Client: The target is a MORN repeat protein from Panacagrimonas.
Target sequence: MNRSPASRPQSKDAVQRVRTRPLAVDRRVRGDDGHMHPVGSVRGDDGRYYPPGYFLGQDGAYHPPGSFLGTDKCYHRHDEVRCSDGVYRHRDQFLGTDGNYHPKYSFLGDDGRYHPAGAYKGFDGKYHPRGSFRGQDGKYHHAGSFLGDDGAYHIAEARRAANGRYVVPADFTDKAKSDRKGVEC
Starting binder sequence: SDELFNEIVIKVRGKIMKKYNYEKLSDKELSDKIWDELYEVKKELTEFDYYEAGWVILQQLKEYKKENQ

This is the structural model for those sequences.
Amino acid sequence: MNRSPASRPQSKDAVQRVRTRPLAVDRRVRGDDGHMHPVGSVRGDDGRYYPPGYFLGQDGAYHPPGSFLGTDKCYHRHDEVRCSDGVYRHRDQFLGTDGNYHPKYSFLGDDGRYHPAGAYKGFDGKYHPRGSFRGQDGKYHHAGSFLGDDGAYHIAEARRAANGRYVVPADFTDKAKSDRKGVEC
Amino acid sequence: SDELFNEIVIKVRGKIMKKYNYEKLSDKELSDKIWDELYEVKKELTEFDYYEAGWVILQQLKEYKKENQ
């Protein structure tokens, strides 16, 4: 199994942080759909365009380069490995003392639970993810949450619907593989 | 910075919530979609922040998913 650069810890090289910038320019060509796509994109039988290197798997879906068909008959990312329980997980996850797998850099809090790196203990004595803040209601909310005109906090993506409830609008532009045959992955 | 971290978390989380019917995804499918979207902005983060962002987004979306279970 090839290890990918995406999951590999950075070496001693300095990590350059780039603030919100346009992606590096790839050459683009107009597809049959009238839209511009990176050179080397392929038009699938479903009429969608896939980035260069994507391939059609045995499950009828397109997958990123390096994807492989596991023993569970599902495609997995190149940086996943099959654990002893038969579940594929990212190779940098580790088995914690609680018997569960946790992401790289997770730590065991004084509450006996694993938390993501950067989690902090709030004034309520509980661990909250990085970016959480204490609202006017005295409770902790996820980054970007706002106080609605209904007096409650809502996630940044929420919008007020006509019925007065806050909802996250969705257009579900990626419908790939709701029609997958065989094993649900 | 914390500001950049929060911007990226919100941006990627929003893409997931709008682009996919994430409430119907398995935990693995949701995780895969989060990492795919986050990978497009990986160079804007340190490795530490990249992993933290991915797991924070997953945690937040699983919480929202539970409201519909």
């Amino acid at each position: 199994m090839n290890r990918s650069p995406a999951s590999r810890p950075q070496s001693k090289d300095a990590v350059q942080r780039v603030r919100t910038r346009p992606l590096a320019v790839d050459r683009r060509v107009r597809g049959d759909d009238g839209h511009m796509h990176p050179v080397g994109s392929v038009r699938g039988d479903d009429g969608r365009y896939y980035p260069p290197g994507y391939f059609l798997g045995q499950d009828g879906a397109y997958h990123p380069p390096g994807s492989f068909l596991g023993t569970d008959k599902c495609y997995h990312r190149h940086d996943e490995v099959r654990c002893s329980d038969g579940v594929y997980r990212h190779r940098d996850q580790f088995l914690g003392t609680d018997g569960n797998y946790h992401p790289k850099y997770s730590f065991l809090g004084d509450d006996g639970r694993y938390h993501p790196a950067g989690a902090y203990k709030g004034f309520d004595g509980k661990y909250h993810p990085r970016g959480s803040f204490r609202g006017q209601d005295g409770k902790y909310h996820h980054a970007g949450s706002f106080l609605g005109d209904d007096g409650a906090y809502h996630i940044a993506e929420a919008r007020r619907a006509a019925n007065g409830r806050y909802v996250v609008p969705a257009d579900f532009t990626d419908k790939a593989k709701s029609d997958r045959k065989g094993v649900e992955c | 910075s914390d500001e950049l971290f929060n911007e990226i978390v919100i941006k990627v989380r929003g893409k997931i919530m709008k682009k996919y019917n994430y409430e119907k995804l398995s935990d693995k499918e949701l995780s895969d979609k989060i990492w795919d979207e986050l990978y497009e902005v990986k160079k804007e983060l340190t490795e530490f922040d990249y992993y933290e962002a991915g797991w924070v987004i997953l945690q937040q979306l699983k919480e929202y998913k539970k409201e519909n279970q």
All structures and binding effects discussed here are computed predictions, not measurements. How would you describe the impact of I10Y, in the binder's helix 1, on binding?

Consultant: Negative, most likely: the mutant is predicted to bind less well, so the starting design remains the running best. I10 packs on the target's A143 and G144. Y10 keeps both contacts and adds a hydrogen bond to the backbone of G144, but the pose shifts and the binder's R13 loses its packing on I155. A bulkier, more polar side chain may simply suit this small-residue surface less well.

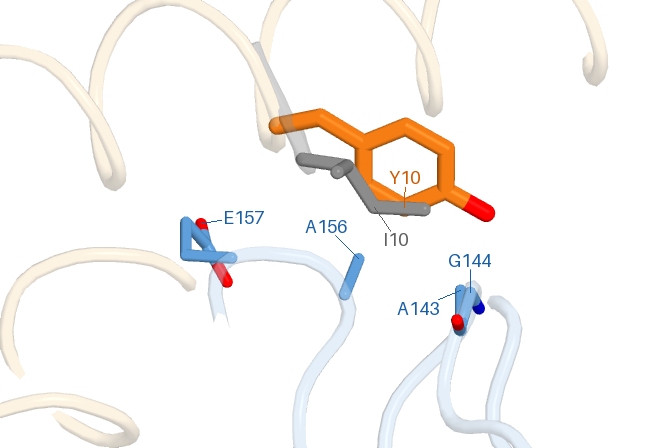
I10Y in close-up, with the old side chain in gray, the new one in orange and the target's A143, G144, A156 and E157 in blue. Each close-up shows one of several predicted models, with close polar atoms joined by dashes; the text counts only contacts that most of the models share.

Client: Describe how the S1D mutant, changed in the loop at the binder's start, binds the target compared with the running best.

Consultant: It is predicted to bind about as the running best does, and it is not carried forward. S1 only grazes the target's R130, and so does D1. The new negative charge could in principle attract that arginine, but the contact is probably too slight to matter. Elsewhere, R13 gains packing on E157.

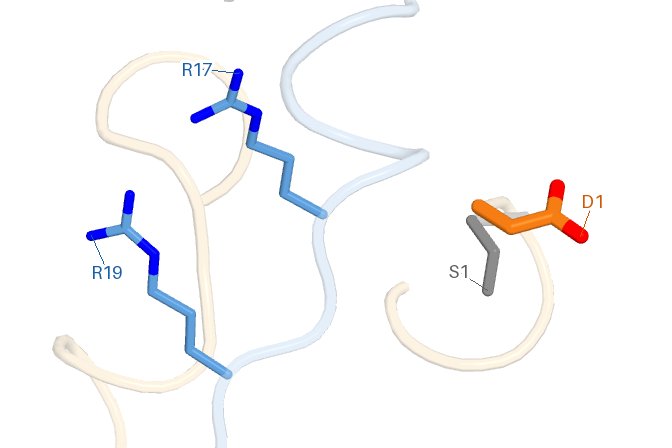
S1D in close-up, with the target's R17 and R19.

Client: Kindly let me know what you would expect W55L, in helix 3, to do to the strength of binding, if anything.

Consultant: Probably strengthen it; the prediction is a plain gain, and L55 enters the running best. W55 packs on the target's Q93 and P103, while L55 keeps only P103. The pose shifts, and the neighboring Y51 now packs on P103 too. One inference is that a smaller greasy side chain is enough for the proline and leaves room for Y51.

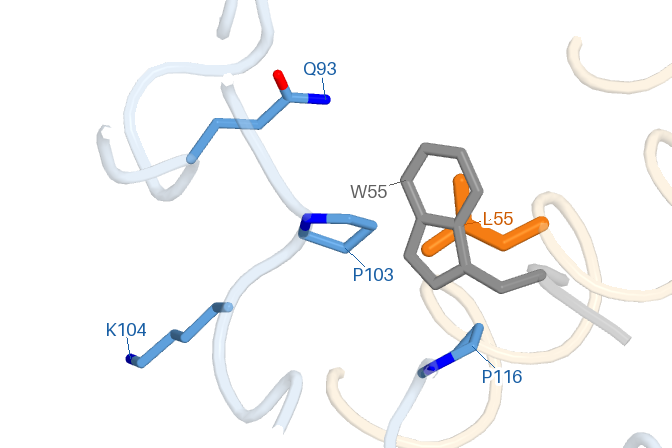
W55L in close-up, with the target's Q93, P103, K104 and P116.

Client: After F48K, also in helix 3, how well does this binder bind?

Consultant: Probably better than before, by a plain margin, so K48 joins L55 in the running best. That is not what the direct contacts suggest. F48 packs on the target's Y105 and A117; K48 gives up both and sits near R130, which carries the same positive charge. The pose shifts and Y51 gains packing on K104, but the contacts don't really explain the predicted gain.

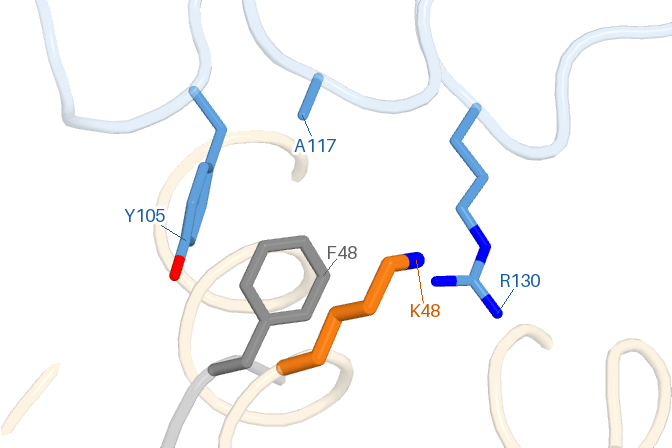
F48K in close-up, with the target's Y105, A117 and R130.

Client: With F5Y, in helix 1, does binding to the target go down?

Consultant: Yes, it is predicted to go down, and F5 stays. Both F5 and Y5 pack on the target's R130, so the contact itself survives. In the shifted pose, K28 gains a hydrogen bond to the backbone of Y75, but E29 loses its salt bridge with R180. The added hydroxyl perhaps makes the ring less suited to this packing spot.

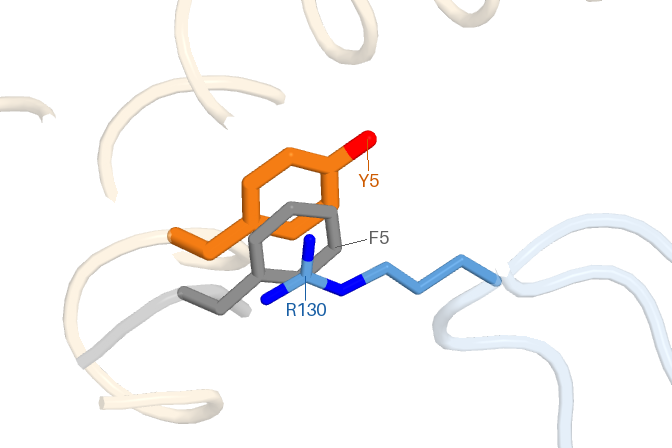
F5Y in close-up, with the target's R130.

Client: Can you tell me whether binding gets worse or better in the mutant that pairs G14Q in helix 1 with E29Y in helix 2?

Consultant: Better, most likely, by a plain predicted margin, and both replacements enter the running best. G14 has only its backbone to offer, hydrogen-bonded to the target's E157; Q14 packs on E157 and F172. E29 forms a salt bridge with R180; Y29 gives that up and packs on C185. The pose shifts, and E63 and Y64 both reach H142, while R13 loses I155 and M17 loses V168. New side-chain packing may help, but the credit can't be divided between the two.

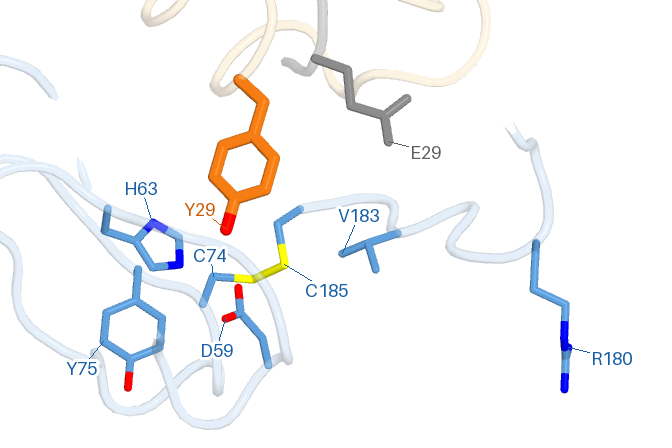
E29Y in close-up, with the target's D59, H63, C74, Y75, R180, V183 and C185.

Client: How would you describe the impact of W35Y in helix 2 together with K48E in helix 3?

Consultant: Strongly negative, most likely: binding is predicted to be far worse, and neither replacement is kept. W35 only brushes the target's M1, and Y35 has no steady contact. E48 packs on Y105 and A117, as F48 did. Nearby, however, Y51 loses its hydrogen bond to the backbone of K104, V56 its packing on R130, and Q59 its packing on P129. Those losses around helix 3 may outweigh the contacts E48 makes, although this mutant alone doesn't separate the two replacements.

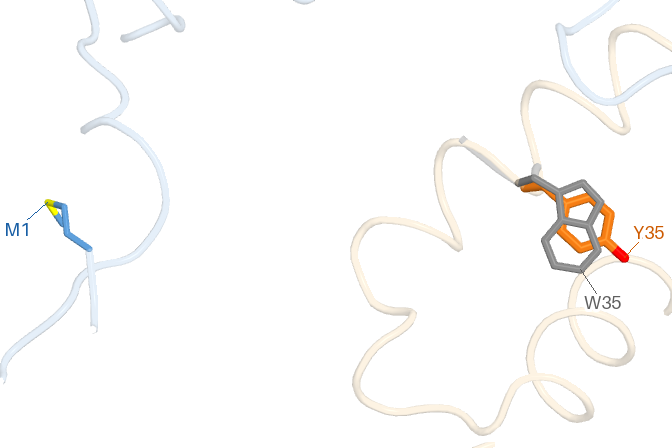
W35Y in close-up, with the target's M1.

Client: Describe how the Y39R mutant, in helix 2, binds compared with the running best.

Consultant: About equally well, by prediction, so Y39 stays. Y39 packs on the target's R3; R39 leaves it and ends up near R77, another positive charge. That looks unfavorable, but Q14 gains a hydrogen bond to E157 and E23 a salt bridge with K175, which may balance it.

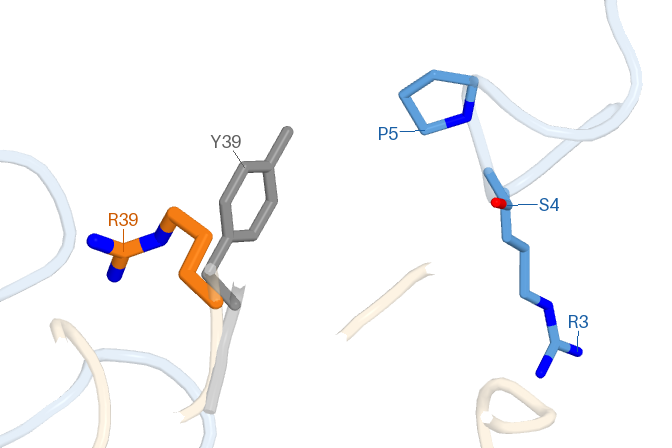
Y39R in close-up, with the target's R3, S4 and P5.

Client: What would you expect F5M, in helix 1, to do to the strength of binding, if anything?

Consultant: Probably weaken it, so F5 stays in the running best. M5 still packs on the target's R130, but the pose shifts. Methionine is greasy yet has no aromatic ring. Since Y5, which has a ring, is also predicted to be worse, the spot seems to favor a ring without a polar group.

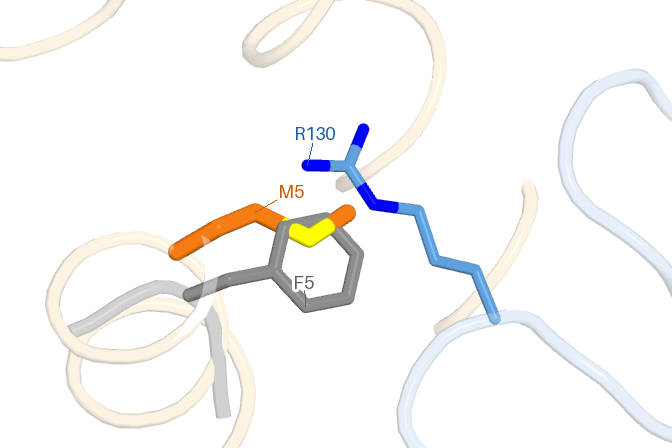
F5M in close-up, with the target's R130.

Client: After F5L in helix 1 and Y29W in helix 2, made together, how well does this binder bind?

Consultant: Probably far less well than before, and both replacements are dropped. L5 still packs on the target's R130. W29 leaves C185 for A61 and H63, and the pose shifts. Next to it, K28 loses both its packing on H76 and its salt bridge with E80, a loss of paired charges that may be costly. R13, Q14 and M17 gain contacts, evidently not enough. The two replacements can't be judged separately.

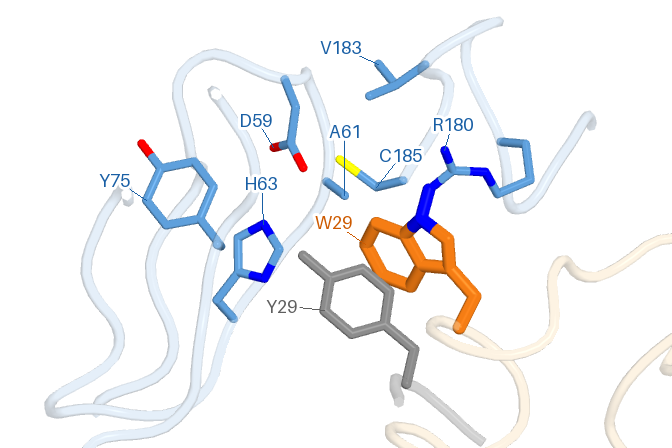
Y29W in close-up, with the target's D59, A61, H63, Y75, R180, V183 and C185.

Client: And W35Y by itself, in helix 2: does binding go down?

Consultant: No, it is predicted to stay about level, and W35 is kept. W35 hardly meets the target's M1 and Y35 has no steady contact, so there is little to lose. This also sheds light on the earlier pair: with W35Y nearly neutral alone, the large predicted loss there most likely comes from K48E, or from the two acting together.

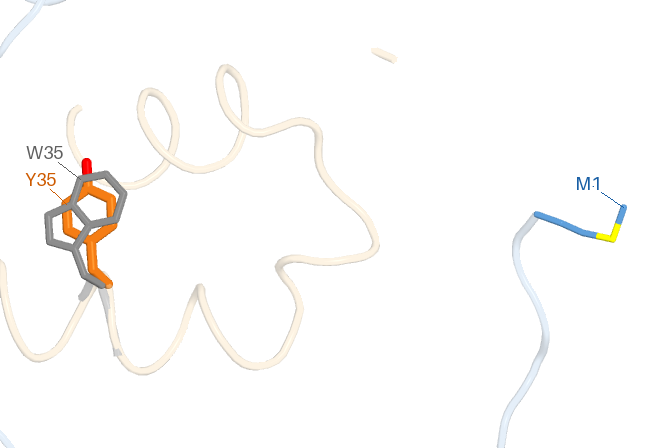
W35Y on its own in close-up, with the target's M1.

Client: Does binding get worse or better with the D36W mutant, in helix 2?

Consultant: Worse, most likely, so D36 stays. D36 forms a salt bridge with the target's R77. W36 cannot, and packs on A6 and P51 instead. K28 gains a hydrogen bond to H76, and K18 and K42 gain packing, yet the prediction still falls. Losing the negative charge opposite R77 is the likeliest reason.

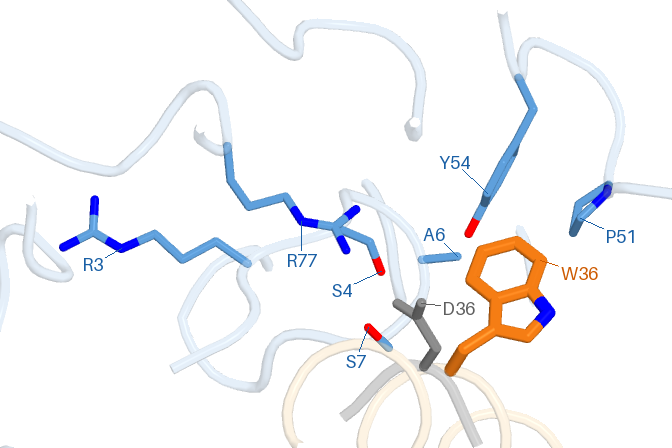
D36W in close-up, with the target's R3, S4, A6, S7, P51, Y54 and R77.

Client: How would you describe the impact of W35M in helix 2 combined with Q59E in helix 3?

Consultant: Negative, most likely, and the running best is unchanged. M35, like W35, offers the target almost nothing. Q59 packs on the target's P129, and E59 has no steady contact. The pose shifts, and Y51 loses its hydrogen bond to the backbone of K104, while S26 gains hydrogen bonds with G182. The lost helix 3 contacts may be to blame, but the pair leaves each replacement's share open.

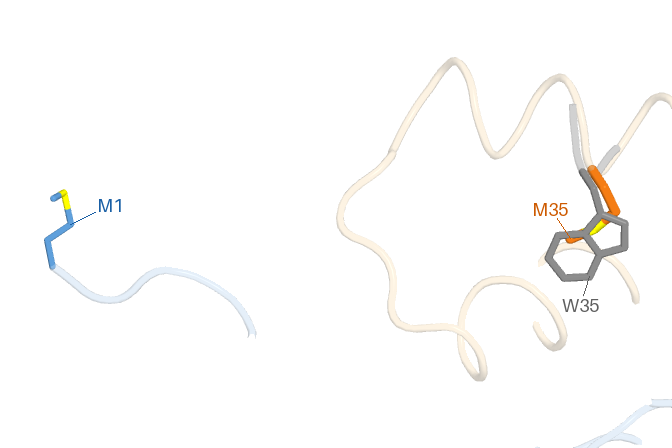
W35M in close-up, with the target's M1.

Client: Describe how the mutant with N6Y in helix 1 and Y29F in helix 2 binds compared with the running best.

Consultant: More weakly, by prediction, so N6 and Y29 stay. N6 packs on the target's A143; the larger Y6 packs on G131 instead. Y29 packs on C185, whereas F29 packs on D179, where a greasy ring beside a charged residue may be a poor match. Q14 gains a hydrogen bond to E157. Which replacement does the harm is unresolved.

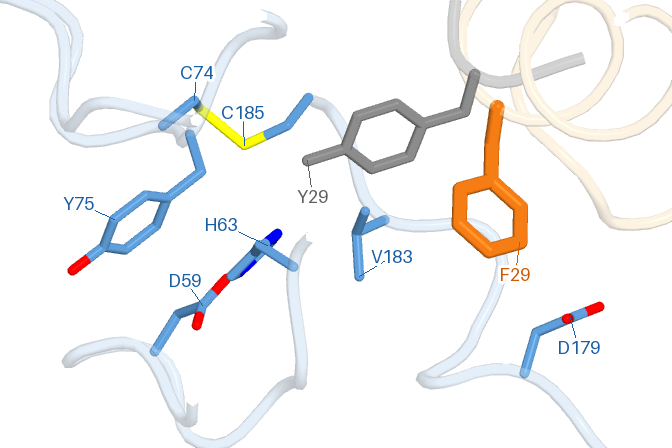
Y29F in close-up, with the target's D59, H63, C74, Y75, D179, V183 and C185.

Client: What would you expect D36Y in helix 2 and D49N in helix 3 to do together?

Consultant: Probably weaken binding by a large margin; both are rejected. Y36 trades the salt bridge with the target's R77 for a hydrogen bond to the backbone of Y49 and packing on Y50, P51 and Y54. N49 keeps only a hydrogen bond to R130 where D49 has a salt bridge. The pose shifts, and D32 loses its packing on R77. Two negative charges facing arginines disappear at once, which plausibly explains the drop without showing which counts more.

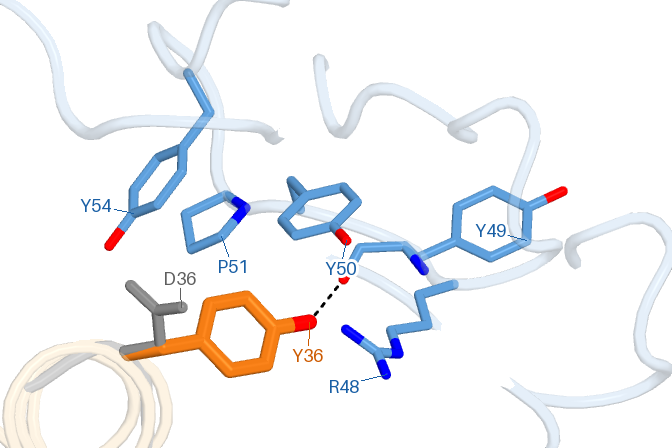
D36Y in close-up, the old binder laid onto the new pose, with the target's R48, Y49, Y50, P51 and Y54.

Client: After Q14E, in helix 1, how well does this binder bind?

Consultant: Probably about as well as before, so Q14 stays. E14 keeps the packing on the target's E157 and F172 and adds a salt bridge with R159. Its negative charge also lies close to that of E157, which may cancel the benefit.

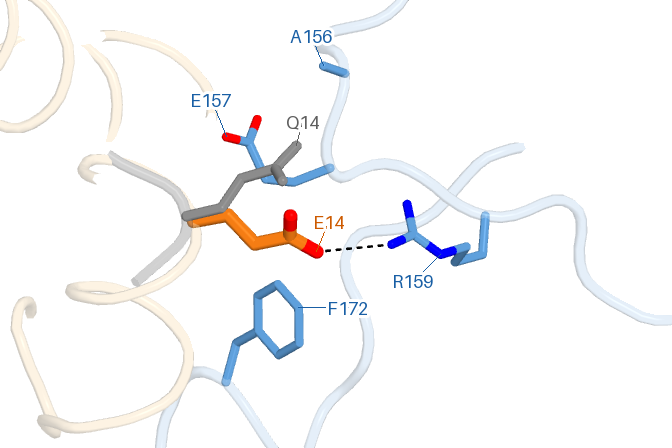
Q14E in close-up, with the target's A156, E157, R159 and F172.

Client: With D36S, in helix 2, does binding go down?

Consultant: Yes, it is predicted to go down, and D36 stays. S36 still makes a hydrogen bond to the target's R77, but the salt bridge is gone. The pose shifts, and D32 loses its own salt bridge with R77, keeping only a hydrogen bond from its backbone. A small polar group seems a poor stand-in for a full negative charge here.

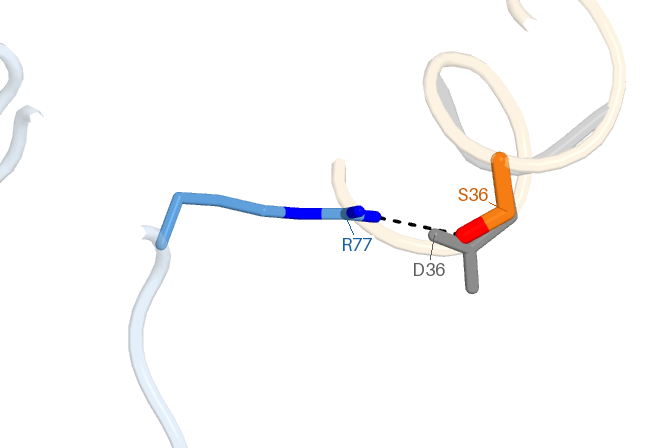
D36S in close-up, the old binder laid onto the new pose, with the target's R77.

Client: Does binding get worse or better with K18Q in helix 1 and D49L in helix 3?

Consultant: Far worse, most likely, and neither is kept. Q18 actually gains contacts: hydrogen bonds to the target's D171 and K177 and packing on F172, where K18 hardly touches. L49 has no steady contact, so the salt bridge with R130 is lost. The pose shifts, Y29 leaves C185, and Y51 loses its hydrogen bond to the backbone of K104. Losing D49's charge is the natural suspect, though the pair doesn't prove it.

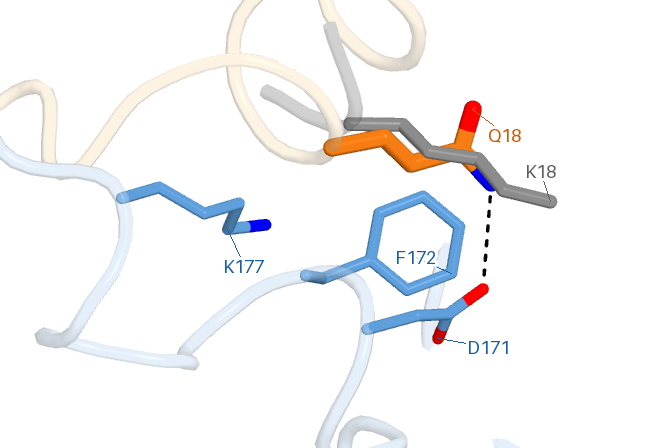
K18Q in close-up, with the target's D171, F172 and K177.

Client: Which design is the overall best, then?

Consultant: The running best that carries W55L, F48K, G14Q and E29Y. It is predicted to bind far better than the starting design.
Final binder sequence: SDELFNEIVIKVRQKIMKKYNYEKLSDKYLSDKIWDELYEVKKELTEKDYYEAGLVILQQLKEYKKENQ

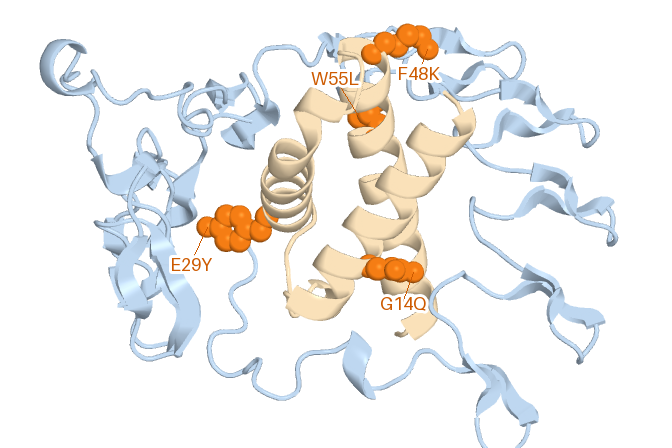
The whole final complex, with the target in pale blue, the binder in pale orange and the side chains that differ from the start as orange spheres.

Client: What does this target want from a binder?

Consultant: Above all, the predictions favor negative charges opposite its arginines. D36 faces R77, and serine and tryptophan are each predicted to be worse there; tyrosine fails too, though alongside D49N. D49 faces R130, with D2 and E52 also bridging to it. Both mutants that remove D49's charge are far worse, but each carries a second replacement.

Position 5 favors phenylalanine against R130: tyrosine and methionine each lose, and leucine loses in a pair. Position 10 favors isoleucine over tyrosine beside A143 and G144. At position 55, leucine on P103 is preferred to tryptophan.

Position 48 favors lysine over phenylalanine, and glutamate looks harmful, for reasons the contacts leave unclear. Glutamine at 14 and tyrosine at 29 arrive together, so their separate value is unknown; glutamate serves about equally well at 14, while phenylalanine and tryptophan at 29 appear only in losing pairs.

Positions 1, 35 and 39 tolerate the single replacements tried, so they are poor places to look for gains. What to avoid is giving up a salt bridge for new packing, or judging a replacement by its own contacts alone: several mutants gain contacts and are still predicted to bind worse.